Engineer: The target is a DUF7668 domain-containing protein from Pseudomonadota, possibly just one domain of it, and the binder is a nanobody.

Target sequence: MQSMDCAAVDLVKHVVELLVAGEFDAAAQVASYSRLSAEDIAEAIRSYGCILINPPSHVWQELDVISVAIAAQPTWSVVCNLWTLEEGRSDLSLVCTIAMPAGIDGPSIEIDGIYVR

Starting nanobody: DVQLVESGGGLVQPGGSLRLSCAYSGSTSNIILMDWYRQAPGKERELVAGIGIGPRPPADSTNYADSVKGRFTISRDSAKNTVYLQMNSLKPEDTAVYYCNAVVLRGNNADDYWGQGTQVTVSS

The two are predicted to dock like this:
């Protein structure tokens, strides 16, 4: 594996759009599983102290993706730099796990964290 | 609409220098960031350097890819609507098409515009 399905990329993009819009409950619900509550997500972004913006379109062709070789099903770890009004491309990152579960016709996403890198 | 025109590419020997220019025009008031990217044959496009236009990101704030730190310098002349990439101590690994990119902010959305690219070839 070196690239994710377009549907998987779209799912990451959708989560980022929700974060930018401040829709943290929706972001947590889009994930089939989230290690962070909506409140945890909100606090991570608030404590960073910058205003999120949606990134330019080229970002979605350049995501940092690592295949998780030991997983029971096709699985990728994704790091997505968030963009802010103050910085443009920021040090704040969304870290998520994308999987292709057996018996389901689409990707699932888990929000693992929001970190300064 | 933003138009970007790169210039200054060419053939240079290892250890040499080139200065790339990117003139930008059109609806430039919403530009927040100007970047240089490069793409070598068979490789993914990568960010080389970026410069803030201000007030956010702060005017003349800069960032660089690790592979070019200390060798390349991004700068701008706001009166001429031009961004420069001074490339010193060039290596064969720097061979690529270099693209200027302008990031424009509209509400909560960033959008971008690309130039046509300028070829830089570092070869003995």
């Amino acid at each position: 594996m070196q690239s994710m399905d377009c549907a998987a990329v779209d799912l990451v993009k959708h989560v980022v759009e929700l974060l930018v819009a401040g829709e943290f409950d929706a972001a947590a619900q889009v994930a089939s599983y989230s290690r962070l509550s909506a409140e945890d997500i909100a606090e991570a972004i608030r404590s960073y102290g910058c205003i999120l913006i949606n990134p330019p379109s080229h970002v979605w062709q350049e995501l940092d993706v690592i295949s998780v070789a030991i997983a029971a099903q096709p699985t990728w770890s994704v790091v997505c730099n968030l963009w802010t009004l103050e910085e443009g491309r920021s040090d704040l990152s969304l870290v998520c796990t994308i999987a292709m579960p057996a018996g389901i016709d689409g990707p699932s996403i888990e929000i693992d964290g929001i970190y300064v890198r | 609409d933003v138009q970007l025109v790169e210039s200054g590419g060419g053939l240079v020997q290892p250890g040499g220098s080139l200065r790339l220019s990117c003139a930008y025009s059109g609806s430039t008031s919403n530009i927040i960031l100007m970047d240089w990217y490069r793409q070598a044959p068979g490789k993914e496009r990568e960010l080389v350097a970026g410069i803030g236009i201000g007030p956010r990101p702060p005017a003349d704030s800069t960032n660089y890819a690790d592979s070019v730190k200390g060798r390349f310098t991004i700068s701008r002349d706001s009166a001429k609507n031009t961004v420069y990439l001074q490339m010193n101590s060039l290596k064969p690994e720097d061979t690529a098409v270099y693209y200027c990119n302008a990031v424009v902010l509209r509400g909560n959305n960033a959008d971008d515009y690309w130039g046509q690219g300028t070829q830089v070839t570092v070869s003995s």

Where do they meet?

Analyst: Mainly on two stretches of the target, Ile53 to Glu62 and the loop running on from Trp83. The structures are computer models, and every effect on binding is predicted from them, not measured. Numbering is sequential along each chain and follows no antibody scheme.

Engineer: All mutations are in the nanobody. Its CDR1 residue Leu33 rests against target Trp83. Does Leu33Gln make it stick better?

Analyst: Yes, predicted binding improves, and this becomes the working design. Gln33 keeps the Trp83 contact and hydrogen-bonds to the backbone of target Arg89, which a leucine side chain cannot do. Binder Tyr37 also gains a hydrogen bond to target Glu62. These polar contacts may explain the gain.

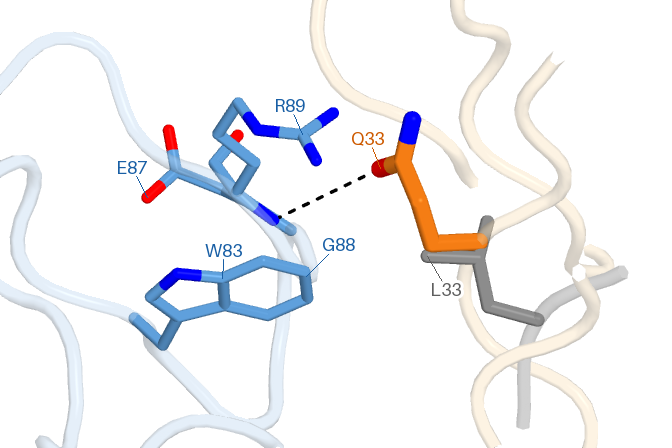
Leu33Gln beside target Trp83, Glu87, Gly88 and Arg89, with the old side chain gray, the new one orange and target residues blue. The close-ups each come from a single predicted structure, whose polar contacts are dashed; the description keeps to bonds found in a majority of the models.

Engineer: Gly52 in CDR2 has no steady contact, while Asn108 in CDR3 forms a backbone-to-backbone hydrogen bond with target Asn54. Would Gly52Phe/Asn108Val mature affinity?

Analyst: Yes, computed affinity rises, and both mutations carry forward. Phe52 lies across target Glu86, Glu87 and Gly88, while Val108 keeps the backbone bond and meets target Val20. Added packing probably helps, though neither mutation can take the credit alone. The hydrogen bonds just gained by binder Gln33 and Tyr37 disappear.

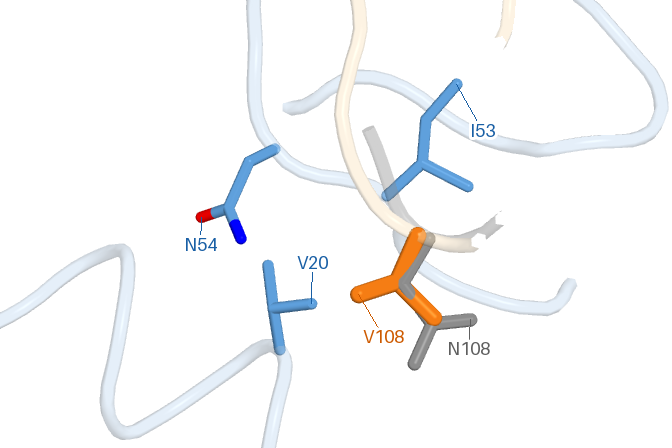
Asn108Val with target Val20, Ile53 and Asn54.

Engineer: Ala110 in CDR3 also pairs with the backbone of target Asn54, and touches Pro56. After Ala110Leu, does binding go down?

Analyst: Yes, predicted binding falls sharply, so the working design stands. The mutant has no reliable bound pose to inspect. The larger side chain may not fit among its present neighbours.

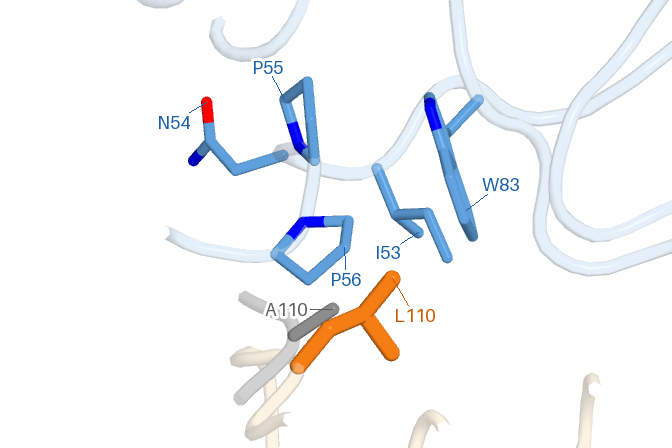
Ala110Leu with target Ile53, Asn54, Pro55, Pro56 and Trp83.

Engineer: Ile32 in CDR1 only grazes target Ile53 and Gly88, Val103 in CDR3 contacts target Pro56 and Trp83, and Ala110 sits as before. Is Ile32Phe/Val103Leu/Ala110Leu an improvement over the working design?

Analyst: Yes, a predicted improvement, and all three are kept. Phe32 covers target Ile53, Leu85 and Gly88, and Leu103 stays on target Pro56 and Trp83. Leu110 loses the backbone bond but packs against target Ile53, Pro56 and Trp83. Broader hydrophobic contact seems to outweigh the losses, which include a salt bridge from binder Asp35 to target Arg89. Since Ala110Leu alone is harmful, it apparently needs one or both companions.

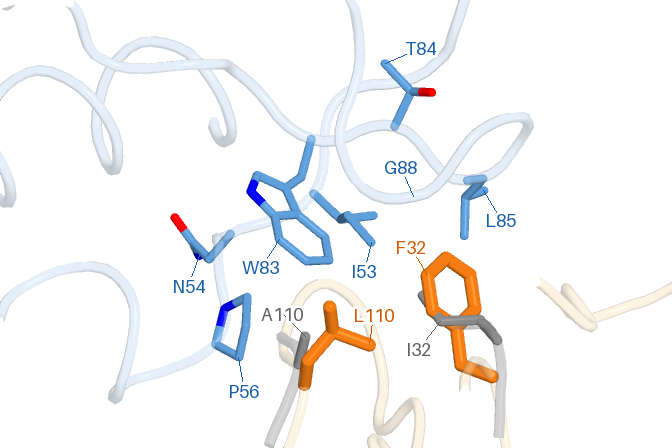
Ala110Leu and Ile32Phe with target Ile53, Pro56, Trp83, Leu85 and Gly88.

Engineer: So Phe32 and Leu110 share target Ile53, with Val108 on target Val20. Does Phe32Gln/Val108Phe/Leu110Tyr tighten the grip?

Analyst: No, modelled binding is much worse, and no trustworthy pose emerges. Glutamine gives up a nonpolar ring, and two new aromatics could crowd CDR3, but their effects cannot be separated.

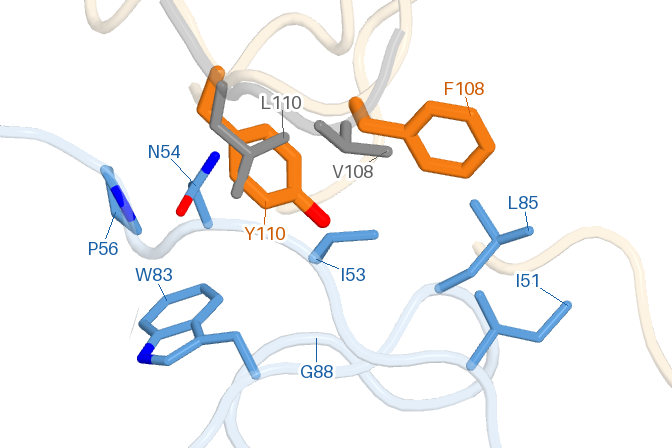
Leu110Tyr and Val108Phe with target Ile51, Ile53, Asn54, Pro56 and Trp83.

Engineer: Val108 touches target Val20 and bonds to the Asn54 backbone. Would Val108Asp count as affinity-maturing?

Analyst: No, it erodes predicted affinity. Asp108 retains both interactions, so the contacts don't explain the loss. Holding a short, charged side chain beside nonpolar target Val20 may cost it favorable contact with water.

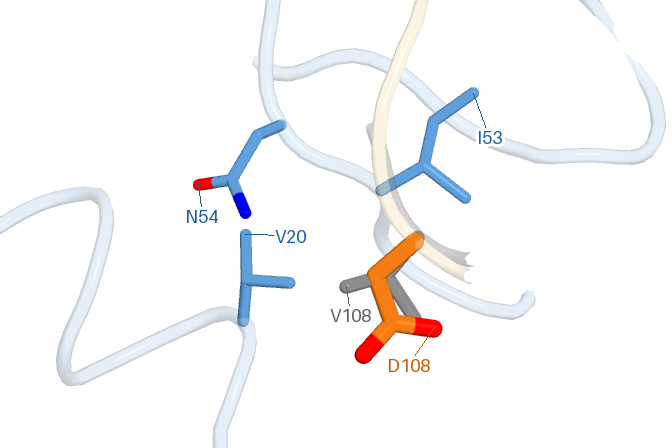
Val108Asp with target Val20, Ile53 and Asn54.

Engineer: Binder Pro55 in CDR2 leans on target Leu85, Leu103 on target Pro56 and Trp83, and Val108 on target Val20. Does binding drop with Pro55Gly/Leu103Phe/Val108Thr?

Analyst: Yes, it is predicted to drop steeply, leaving the binder's placement uncertain. Glycine might loosen CDR2, or phenylalanine might be too bulky at 103; this mutant cannot tell us which change matters.

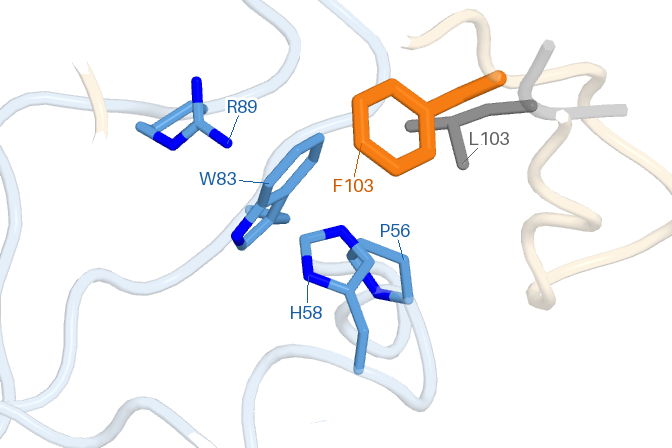
Leu103Phe with target Pro56, His58, Trp83 and Arg89.

Engineer: Gln33 now just brushes target Trp83, Gly88 and Arg89. Phe52 covers target Glu86 to Gly88, and Leu103 meets target Pro56 and Trp83. Does Gln33Leu/Phe52Gly/Leu103Ile improve on the working design?

Analyst: No, the prediction is a large step backward. Leu33 packs against target Trp83 and Ile103 keeps leucine's partners, but Gly52 makes no lasting contact. Losing the ring is a plausible cause, although isoleucine's branching near the backbone could also matter. New hydrogen bonds from binder Tyr37 to target His58 and Arg89 do not compensate.

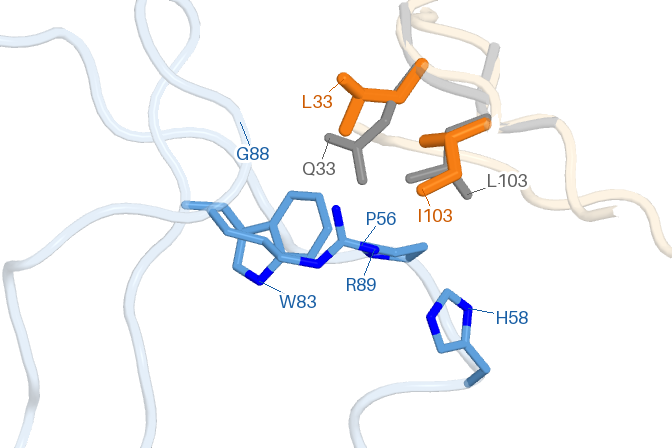
Leu103Ile and Gln33Leu with target Pro56, His58, Trp83, Gly88 and Arg89.

Engineer: Phe32 and CDR3's Leu105 both touch target Leu85, while Leu110 spans target Ile53, Pro56 and Trp83. Does Phe32Ile/Leu105Ile/Leu110Val help the binder stick?

Analyst: No, expected binding is far weaker, with no dependable pose. All three replacements are still hydrophobic, which suggests that reach and shape matter on this surface too.

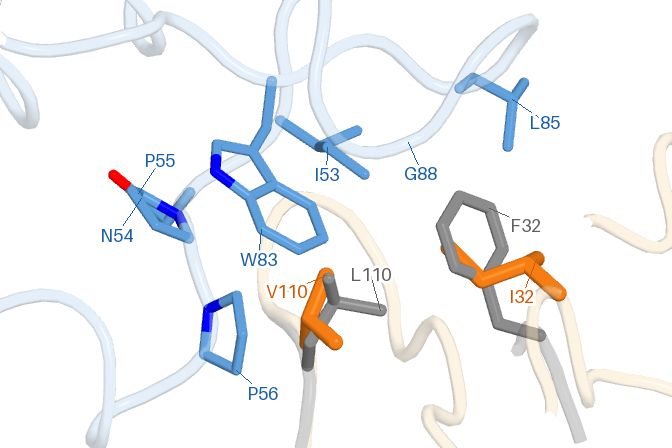
Leu110Val and Phe32Ile with target Ile53, Pro56, Trp83, Leu85 and Gly88.

Engineer: Leu103 sits against target Pro56 and Trp83. Would Leu103Phe by itself mature affinity?

Analyst: No, it severely erodes computed affinity. Phe103 keeps target Pro56 but trades Trp83 for His58, and binder Asp112 stops packing on that histidine. The ring seems unable to occupy leucine's space. This change could also account for the earlier triple mutant containing it.

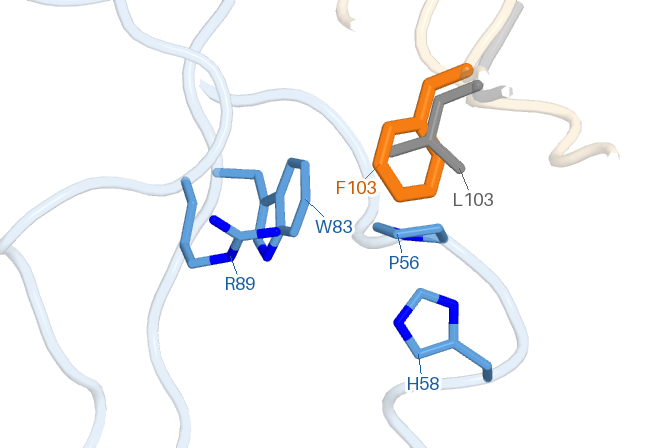
Leu103Phe with target Pro56, His58, Trp83 and Arg89.

Engineer: Phe52 lies along target Glu86, Glu87 and Gly88. Does binding decline after Phe52Leu?

Analyst: No, predicted binding stays about level, and the working design keeps phenylalanine. Leu52 contacts only target Glu87, so partial coverage of this loop appears sufficient, with no need for an aromatic ring.

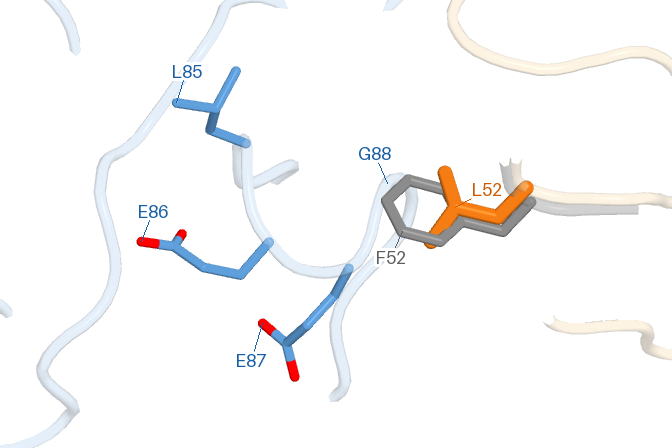
Phe52Leu with target Leu85, Glu86, Glu87 and Gly88.

Engineer: With Phe52 on that loop and Leu110 on target Ile53, Pro56 and Trp83, is Phe52Leu/Leu110Ala an improvement?

Analyst: No, it is a major predicted setback, without a credible pose. Because Phe52Leu alone is nearly neutral, Leu110Ala is the likely cause. Alanine serves in the earlier designs, but alongside binder Phe32 and Leu103 it may leave a gap in the packing.

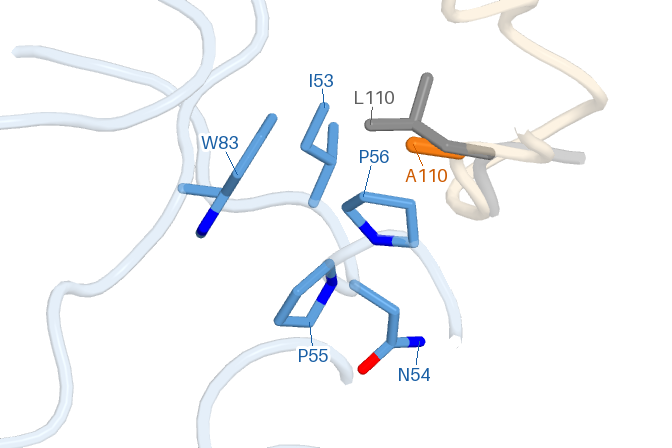
Leu110Ala with target Ile53, Asn54, Pro55, Pro56 and Trp83.

Engineer: Val108 contacts target Val20, and both it and binder Asn109 hydrogen-bond to target Asn54. Does Val108Arg/Asn109Asp strengthen binding?

Analyst: No, modelled binding stays roughly where it is, and neither is kept. Arg108 hydrogen-bonds to the backbones of target Val20 and Leu52 and lies against Ile51 and Ile53. Both bonds to target Asn54 survive. The new contacts may merely repay the cost of partly burying charged groups.

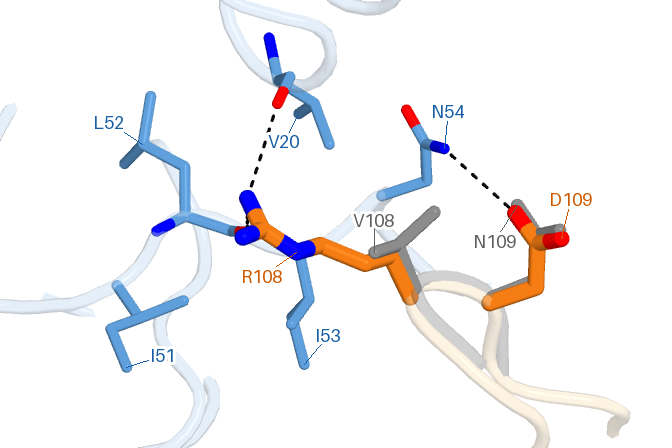
Val108Arg/Asn109Asp with target Val20, Ile51, Leu52, Ile53 and Asn54.

Engineer: Back to Leu103, on target Pro56 and Trp83. Would Leu103Ala be affinity-maturing?

Analyst: No, predicted affinity falls greatly. Ala103 reaches target Pro56 but not Trp83. Binder Leu105, Val108 and Asp112 also lose their contacts with target Leu85, Val20 and Ser57, respectively. That suggests leucine at 103 helps seat much of CDR3.

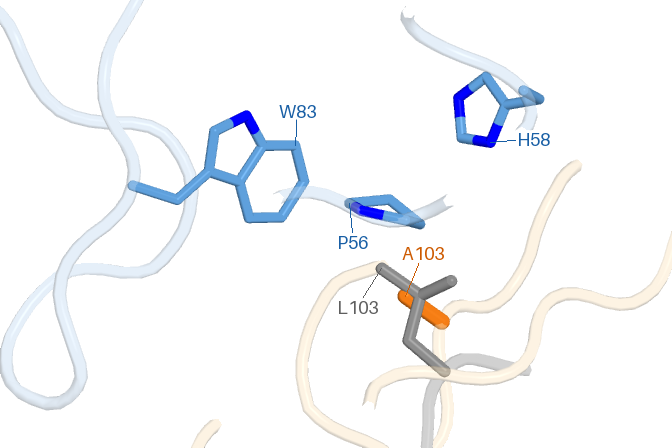
Leu103Ala with target Pro56, His58 and Trp83.

Engineer: Phe32 covers target Ile53, Leu85 and Gly88, binder Pro55 shares that Leu85, and Asn101 in CDR3 skims target His58. Does Phe32Met/Pro55Ile/Asn101Thr lower binding?

Analyst: Yes, computed binding goes down. Met32 keeps target Ile53 and Leu85 but misses Gly88, and neither Ile55 nor Thr101 holds a steady contact. Binder Leu105 shifts from target Leu85 to Ile53, and binder Asp112 leaves target Ser57 and His58. Thinner packing around target Leu85 may contribute, though no single mutation can be blamed.

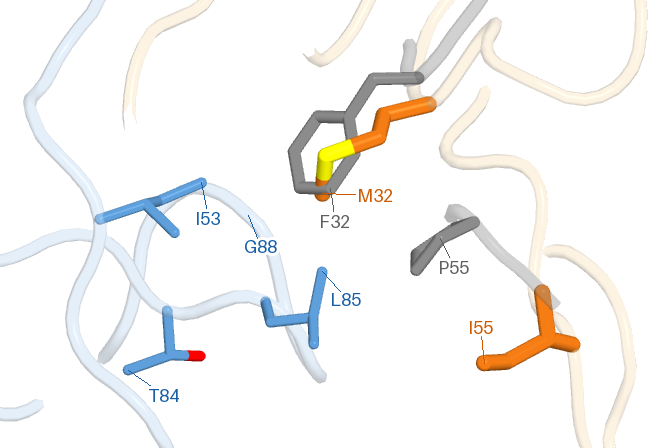
Phe32Met and Pro55Ile with target Ile53, Thr84, Leu85 and Gly88.

Engineer: Asp112 in CDR3 hydrogen-bonds to target Ser57 and touches His58, while Phe52 rests on target Glu86 to Gly88. Does Phe52Tyr/Asp112Tyr beat the working design?

Analyst: No, it is predicted to be far worse. Yet Tyr52 hydrogen-bonds to the backbone of target Leu85, Tyr112 packs and bonds around target Ser57 and His58, and binder Arg56 gains a salt bridge to target Glu86. Meanwhile, binder Leu105 and Trp114 lose target Leu85 and His58, respectively. The tyrosines may displace packing worth more than their new bonds.

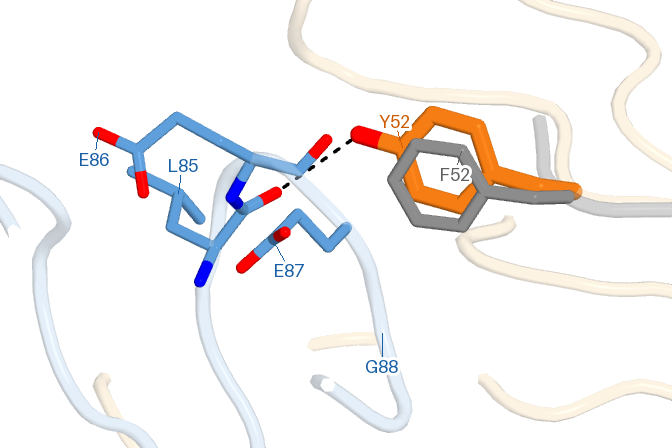
Phe52Tyr with target Leu85, Glu86, Glu87 and Gly88.

Engineer: Val108 meets target Val20 and the Asn54 backbone. Does Val108Leu make the binder stick better?

Analyst: No, expected binding hardly moves, so valine stays. Leu108 preserves both interactions and adds target Ile53. Binder Phe32 and Leu110 already contact that residue, perhaps leaving little to gain.

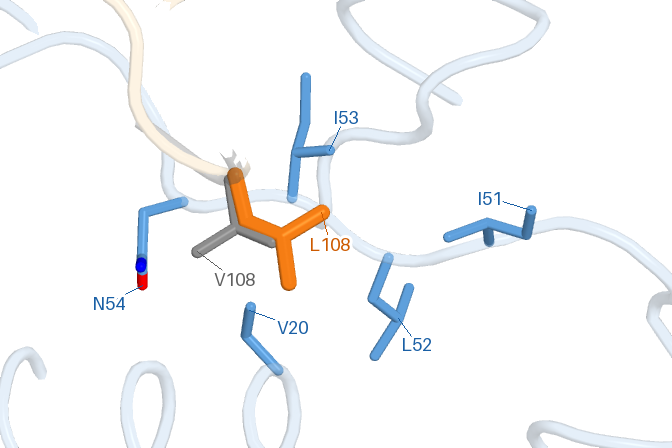
Val108Leu with target Val20, Ile51, Leu52, Ile53 and Asn54.

Engineer: Phe32 packs against target Ile53, Leu85 and Gly88, and Asn109 hydrogen-bonds to target Asn54. After Phe32Ser/Asn109Lys, does binding go down?

Analyst: Yes, predicted binding drops heavily, and the pose is unresolved. Small, polar serine probably cannot replace the ring's packing, and lysine may disrupt the hydrogen bond. Either or both could be responsible.

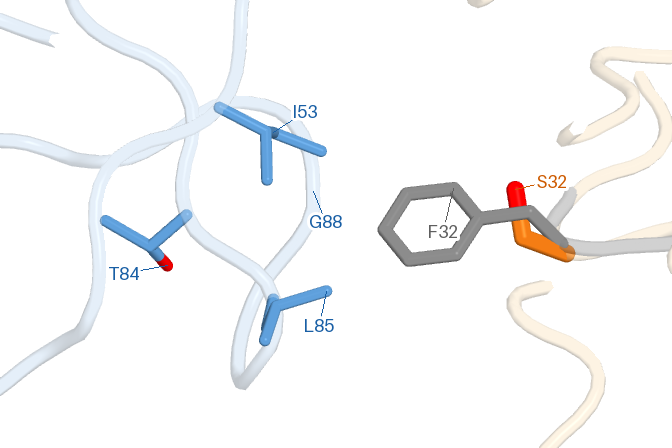
Phe32Ser, laid onto the earlier design's pose, with target Ile53, Thr84, Leu85 and Gly88.

Engineer: Which design comes out best overall?

Analyst: The one carrying Ile32Phe/Leu33Gln/Gly52Phe/Val103Leu/Asn108Val/Ala110Leu. Its predicted binding is far better than the starting nanobody's, with moderate confidence in the modelled interface.

Final sequence: DVQLVESGGGLVQPGGSLRLSCAYSGSTSNIFQMDWYRQAPGKERELVAGIFIGPRPPADSTNYADSVKGRFTISRDSAKNTVYLQMNSLKPEDTAVYYCNALVLRGVNLDDYWGQGTQVTVSS

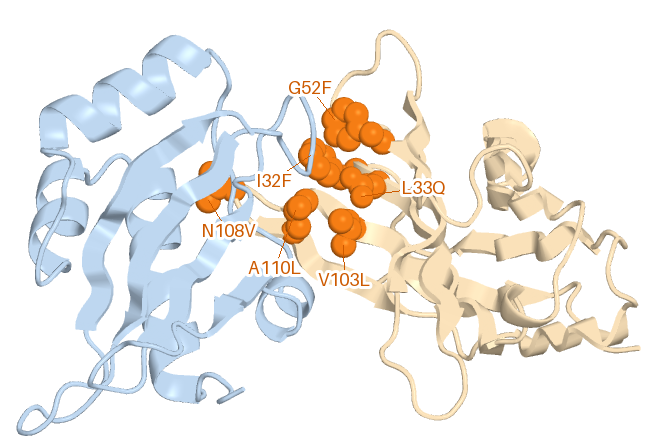
The whole final complex, with the target pale blue, the binder pale orange and side chains that differ from the start as orange spheres.

Engineer: What does this target want from a binder?

Analyst: The predictions favor closely fitted hydrophobic packing over target Ile53, Pro56, Trp83 and Leu85. Binder Phe32, Leu103 and Leu110 supply it as a set, supported by binder Pro55 and Leu105. Position 103 favors a medium aliphatic side chain that reaches target Trp83, while leucine at 110 is favored only once Phe32 and Leu103 accompany it.

The edges allow more choice. Binder position 52 accepts phenylalanine or leucine against target Glu87. Position 108 keeps its backbone bond to target Asn54 and accepts valine, leucine or, alongside Asp109, arginine. The favored design also retains binder Asn109 on target Asn54, Asp112 on target Ser57 and His58, and framework Trp114 on target His58. Binder Gln33 helps early but ends with little contact.

The predictions argue against alanine or phenylalanine at 103 and aspartate at 108. They also disfavor the combinations that replace Phe32, return 52 to glycine, or put tyrosines at 52 and 112. Extra hydrogen bonds appear to be a poor trade when the central packing suffers.